Mutating an antibody Fv against a DUF3889 domain-containing protein

The site on this DUF3889 domain-containing protein from Paenibacillaceae poses a problem of mixed chemistry. Nonpolar patches on a helix, a strand and nearby loops lie among acidic and basic side chains. An antibody must cover the greasy surface while leaving the charges and exposed backbone with partners or access to water.

Target sequence: MLWICCLSILASTAFARHPEPEPSYAKWGNMAVQETMKRYGFPIIDYLHVGRTYISARKAEEKFKLWLRKPDGKEFGVYVTIRFDPVTDRVETIGFEETNR

Starting Fv: VH: DVQLQESGPSLVKPSQTLSLTCSVTGDSVTSRAWSWIRKFPGNRLEYMGFVLRAGLALYNPSLKSRISITRDTSKNQYYLDLNSVTTEDTATYYCANIELDYWGQGTLVTVSA VL: DIVLTQSPATLSVTPGNSVSLSCRASQSVRNTLHWYQQKSHESPRLLIKYASILQSGIPSRFSGSGSGTDFTLSINSVETEDFGMYFCQQGSSFPPTFGGGTKLEIK

The two are predicted to dock like this:
């Protein structure tokens, strides 16, 4: 009884965890992950946001490096480049470039 | 050798936030990608989402903006927060790695007034 | 979401006999289809990865086959410890999805 009460009190006074703010690129990172998963069928275990590049007023690229794990346990990287219209966020193309690292 | 264990409340009231912890042993929480899965009464499994090693998370659209998966490297734990729960969120919750070959034992959470 | 339909829902078998469990996907998942066993009060246990790759520690009486949309889990000479739920899971498209399960029970 007392232990349950103490645990309940301690649990009820614990502050909720605050989620970290989403990175500004999270929408594009999530797209890169989903498209890479669909293309390769392997789990994606890590990512790096390479950055955004503005090509023109109506063309931008978001580039990520993703790491995938093969069935045999070996990892490899894929550069994913999402080209889009930064005014509308409409995606034009998504490119993939594998790396042996 | 990786082991996962869920912990948290077994009873949550509707409209509250369901908060669960997964404790990881045998590996660092930052060295792998981690998932949450739940199993409803009637044996339906639902993949909830994952968090990658560098912190990017991806969530099942069925959970919309209600879900958050976060980590604490100092405690070697990762977390599930599910907002605004209803009785339909009653399920057994599992933590697992992203490959779904290491699973916790599961924890039943009942959402009831 | 990719829907996985498992059949039959329940399969009754006498130990020593062989069975096959079906999983059908609503669209191609290529070979990214995995099989799990879940016994009462236990967590899911991965049996077969990528349609046909038997996982370490899983008895060789288990095997998997299929590609695209039609997949089969086979258990040769069922043993008493094999009774329980079996789920397929696709990893081709997010979110990963699970079949509704087949309950394997003693006849």

All structures and changes in binding here come from computation, not experiment. H: and L: mark the antibody's heavy and light chains, residues without a prefix belong to the target, and numbering is sequential along each chain. Each variant is built on the reference, the best design so far, and compared with it.

In the starting model, CDR-H2 lies along the strand from I45 to Y47 and reaches the helix around N30. H:R53 forms salt bridges with D46 and E75, and H:E99 forms one with R69. The light chain covers the far end of the helix and the loop after it, while the heavy framework meets R17 and P19.

Variant 1. L:S92A leaves predicted binding essentially unchanged. This CDR-L3 serine only grazes M37 and K38, and alanine does the same, so the hydroxyl appears to contribute little. The starting design remains the reference.

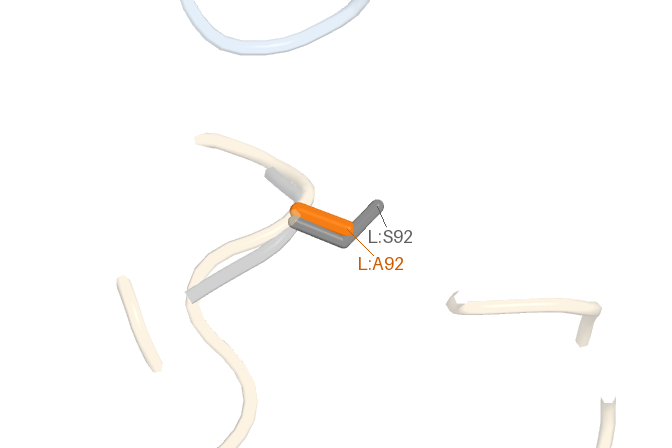
L:S92A, with no target residue near enough to draw; in the close-ups, old side chains are gray, new ones orange and target residues blue. Throughout, dashed lines are the polar contacts of just the one model drawn; the description keeps to bonds found in a majority of the models.

Variant 2. L:G91Y is expected to make little difference. The CDR-L3 glycine is at the margin of M37 and G41, whereas tyrosine rests against M37 and P43. However, L:P96 loses M37 and H:R53 loses its salt bridge to E75, which may cancel the value of the added surface. The mutation is not kept.

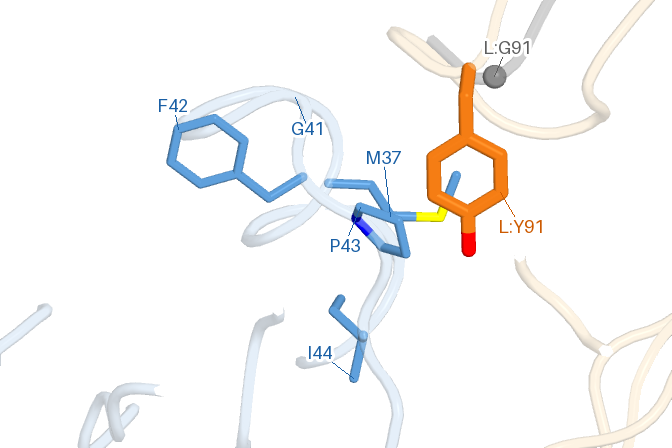
L:G91Y beside M37 and the stretch from G41 to I44.

Variant 3. H:L52M + H:A57K + L:S92W gives a large predicted loss. In the reference, H:L52 of CDR-H2 lies across I44, I45, D46 and Y47, while H:A57 skims N30 and L:S92 skims M37 and K38. The variant cannot be placed reliably on the target, so its contacts are unknown. Losing the branched leucine or crowding either small position could be responsible.

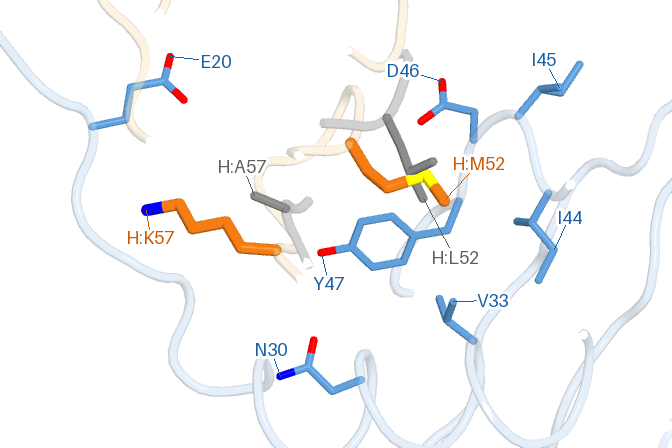
H:L52M and H:A57K with N30, V33 and I44 through Y47.

Variant 4. H:L58Y is predicted to impair binding severely. The CDR-H2 leucine sits against N30 and Q34 on the helix, and with tyrosine no dependable binding geometry emerges. A long, rigid ring may not fit where the leucine does.

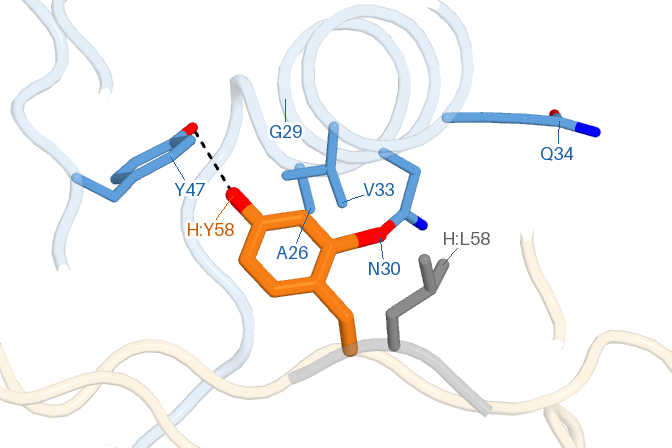
H:L58Y near the helix residues N30, V33 and Q34.

Variant 5. L:F94L is expected to hurt. Leucine still meets Q34 and M37 from CDR-L3, but L:P96 loses M37, and new heavy-chain contacts to A26, V33 and E20 do not compensate. The broad face of phenylalanine probably covers the methionine better, as aromatic rings often pair well with its sulfur-containing side chain.

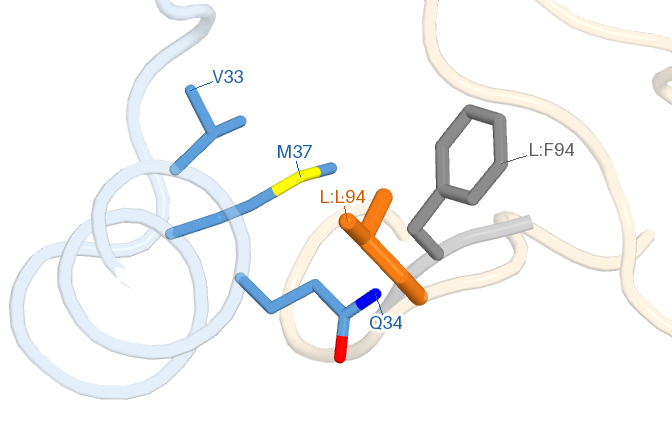
L:F94L facing V33, Q34 and M37.

Variant 6. With L:Y50V, the result is a predicted loss. The CDR-L2 tyrosine spans F42 and P71, but valine reaches only P71. CDR-H2 also shifts, gaining backbone hydrogen bonds to Y47 while H:L52 and H:R53 give up packing against I45. Valine seems too short to cover this patch.

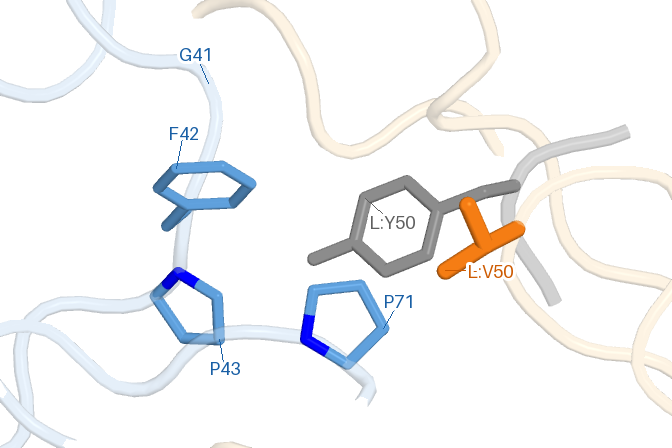
L:Y50V with G41, F42, P43 and P71.

Variant 7. H:L56M + H:E99D + L:Y50W is predicted to impair binding. At H:56 in CDR-H2, methionine keeps Y47 but trades G29 for Y25. The shorter aspartate in CDR-H3 retains the R69 salt bridge and leaves P43, which the tryptophan picks up alongside F42 and P71. H:F50 also loses V33 and H:L52 loses I44. Poorer nonpolar packing around CDR-H2 is a possible cause, but no single mutation can be blamed.

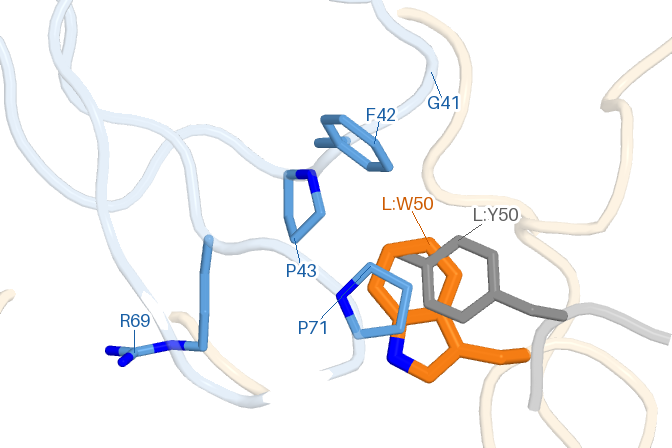
L:Y50W near F42, P43, R69 and P71.

Variant 8. A large predicted loss follows H:A33M. This CDR-H1 alanine lies just at the edge of I44 and I45, and the methionine version yields no trustworthy complex. Light contact need not mean spare room, and the longer side chain may push the target's strand away.

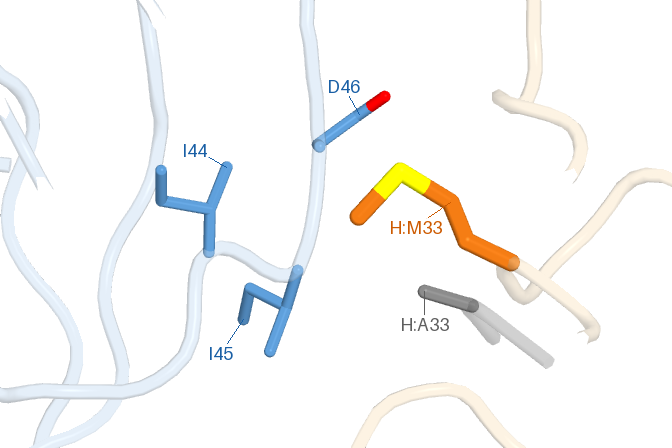
H:A33M next to I44, I45 and D46.

Variant 9. H:L56S is expected to hurt binding. Leucine bridges G29 on the helix and Y47 on the strand, while serine touches only Y47. Although H:L58 gains V33, the neighbors H:F50, H:L52 and H:A54 each lose some packing. A small polar group probably leaves this largely nonpolar space underfilled.

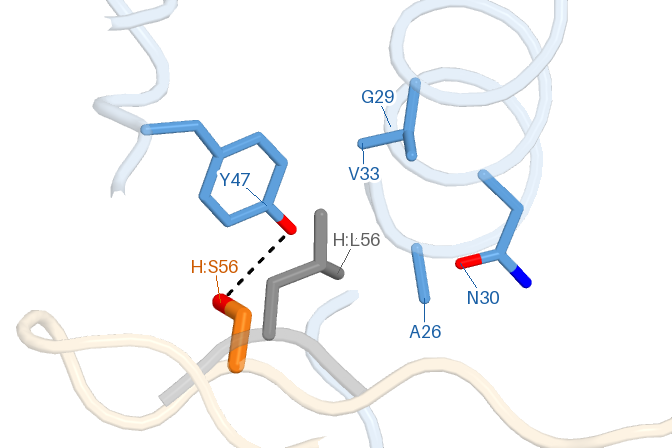
H:L56S among A26, G29, N30, V33 and Y47.

Variant 10. H:I98F + H:E99A + L:G91S is predicted to impair binding heavily. In CDR-H3, H:I98 brushes P43 through I45, and H:E99 leans on P43 and pairs with R69. L:G91 is close to M37 and G41. The variant's position on the target is too uncertain to interpret. Alanine cannot form the salt bridge, but added bulk at the other two positions could matter as well.

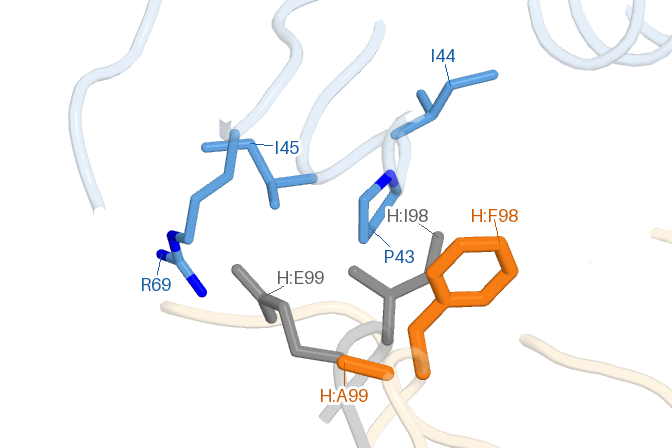
H:I98F and H:E99A with P43, I44, I45 and R69.

Variant 11. For H:G55P + L:Y50N + L:P96S, the predicted loss is large. The reference has H:G55 of CDR-H2 near Y47, L:Y50 over F42 and P71, and L:P96 of CDR-L3 against M37. No credible arrangement is found for the variant. Proline may distort the CDR-H2 turn, and the other mutations put polar groups on nonpolar patches, but these effects cannot be separated.

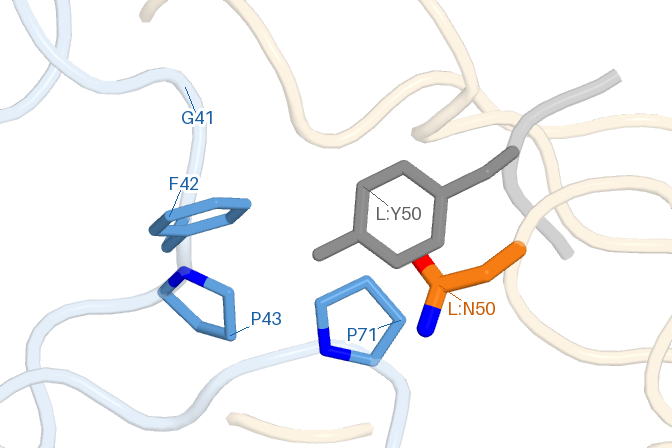
L:Y50N beside G41, F42, P43 and P71.

Variant 12. H:L56F gives a large predicted gain. Phenylalanine keeps the leucine's contacts with G29 and Y47 and extends to N30 and V33. Because G29 has no side chain, it plausibly leaves room for a flat ring to lie against the helix. H:F50 loses V33 and H:A54 loses Y47, while framework H:L80 gains a backbone hydrogen bond to R17. This variant becomes the reference.

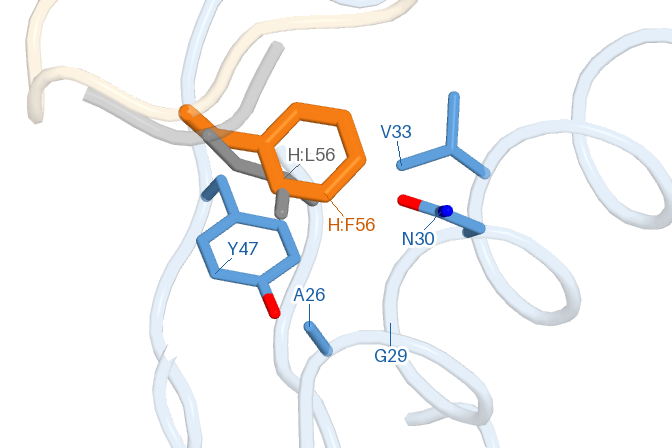
H:L56F among A26, G29, N30, V33 and Y47.

Variant 13. No clear change in binding is predicted for L:Y50L. Leucine reaches both F42 and P71, as tyrosine does, and L:I53 joins it at P71. Set beside the valine result, this suggests that nonpolar reach matters more here than an aromatic ring. The reference keeps its tyrosine.

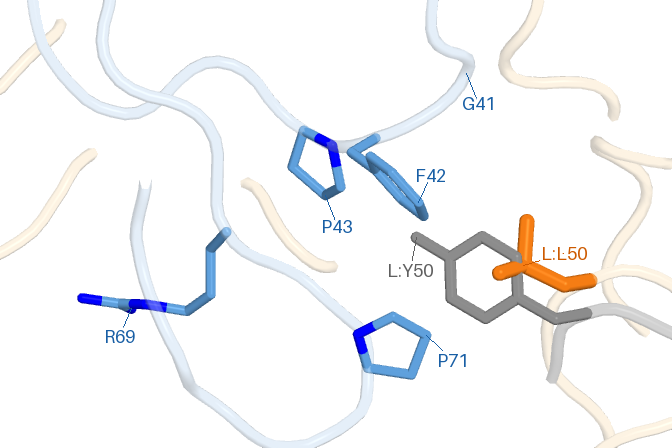
L:Y50L near F42, P43, R69 and P71.

Variant 14. H:F56V is expected to hurt badly. Valine holds on to Y47 but loses G29, N30 and V33, and added strand contacts from H:A33 and H:L52 do not make up for it. Being nonpolar is apparently not enough, as the side chain must also reach the helix.

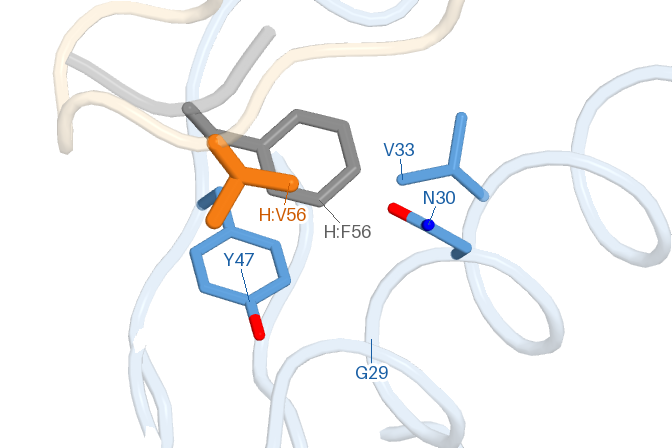
H:F56V with G29, N30, V33 and Y47.

Variant 15. H:F56L + H:I98L + H:E99Y brings a large predicted loss. Leucine at H:56 meets A26, G29 and Y47, with a backbone hydrogen bond to Y47, but leaves N30 and V33. H:98 remains peripheral. Tyrosine at H:99 lies against P43, I45 and R69, replacing the salt bridge with a hydrogen bond. Reversing the favorable mutation of variant 12 could explain much of the loss, so the effect of the CDR-H3 mutations stays uncertain.

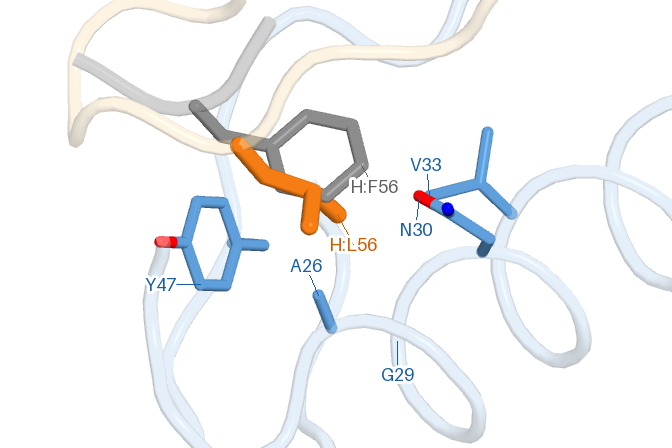
H:F56L among A26, G29, N30, V33 and Y47.

Variant 16. H:A54S is predicted to improve binding. This CDR-H2 position already forms a hydrogen bond to D46 through its backbone. Serine preserves it and adds side-chain hydrogen bonds to D46 and the backbone of Y47, while H:A33 settles against I45 and H:T70 leaves P19. A small hydroxyl seems well matched to this polar strand edge. The variant is the new reference.

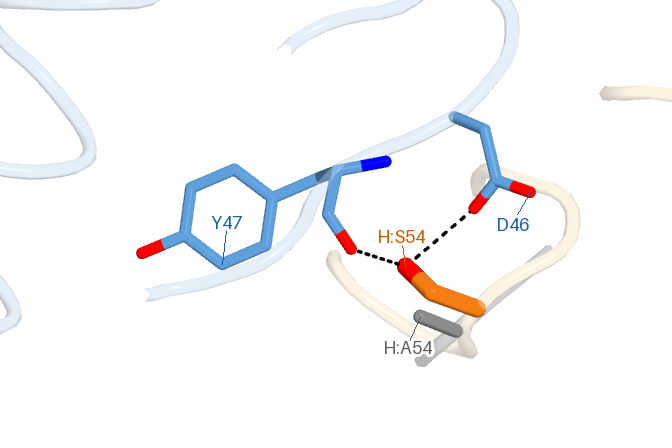
H:A54S next to D46 and Y47.

Variant 17. H:A57T + L:T32V + L:S92L is expected to help. Threonine at H:57 comes lightly against N30, where the reference's alanine has no stable contact. Valine in CDR-L1 covers G41, as threonine does. L:S92, which in this reference shares a backbone hydrogen bond with K38, gives way to a leucine that lies against the lysine. H:S54 loses its side-chain bond to D46, and L:P96 loses M37. Extra nonpolar coverage may explain the gain, though the credit belongs to the set, and all three mutations are carried forward.

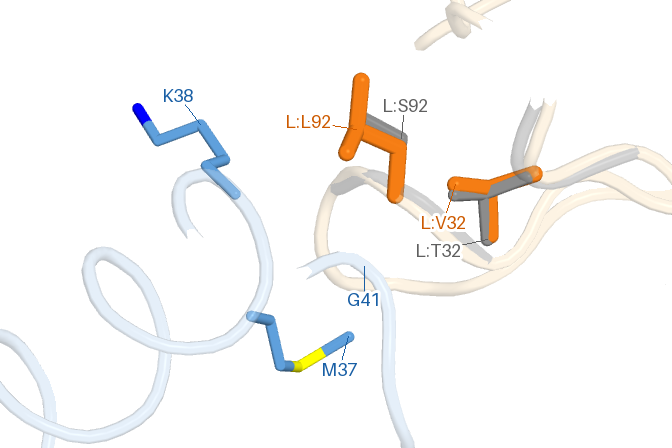
L:S92L and L:T32V with M37, K38 and G41.

The best design is variant 17, which carries H:A54S + H:L56F + H:A57T + L:T32V + L:S92L. Its modelled interface is well defined, and it represents a large predicted gain over the start.

Final Fv: VH: DVQLQESGPSLVKPSQTLSLTCSVTGDSVTSRAWSWIRKFPGNRLEYMGFVLRSGFTLYNPSLKSRISITRDTSKNQYYLDLNSVTTEDTATYYCANIELDYWGQGTLVTVSA VL: DIVLTQSPATLSVTPGNSVSLSCRASQSVRNVLHWYQQKSHESPRLLIKYASILQSGIPSRFSGSGSGTDFTLSINSVETEDFGMYFCQQGLSFPPTFGGGTKLEIK

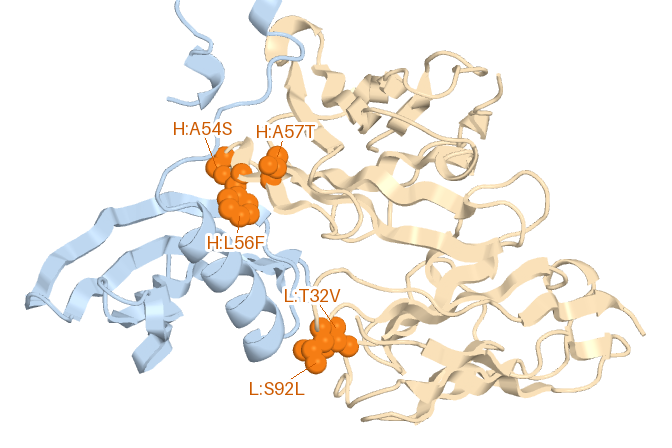
The whole final complex, with the target in pale blue, the antibody in pale orange and side chains that differ from the start as orange spheres.

For this target, the predictions most clearly favor an aromatic ring at H:56, spanning G29, N30, V33 and Y47. They also favor serine at H:54 for the polar strand edge, phenylalanine at L:94 over Q34 and M37, and tyrosine or leucine at L:50 to reach both F42 and P71. H:T57, L:V32 and L:L92 are supported only as a group. H:L52 on the strand and the salt bridges of H:R53, H:E99 and H:D81 (with R17) persist in the final model, although none is tested alone. The predictions argue against short side chains at H:56 and L:50, and against added bulk such as methionine at H:33 or tyrosine at H:58.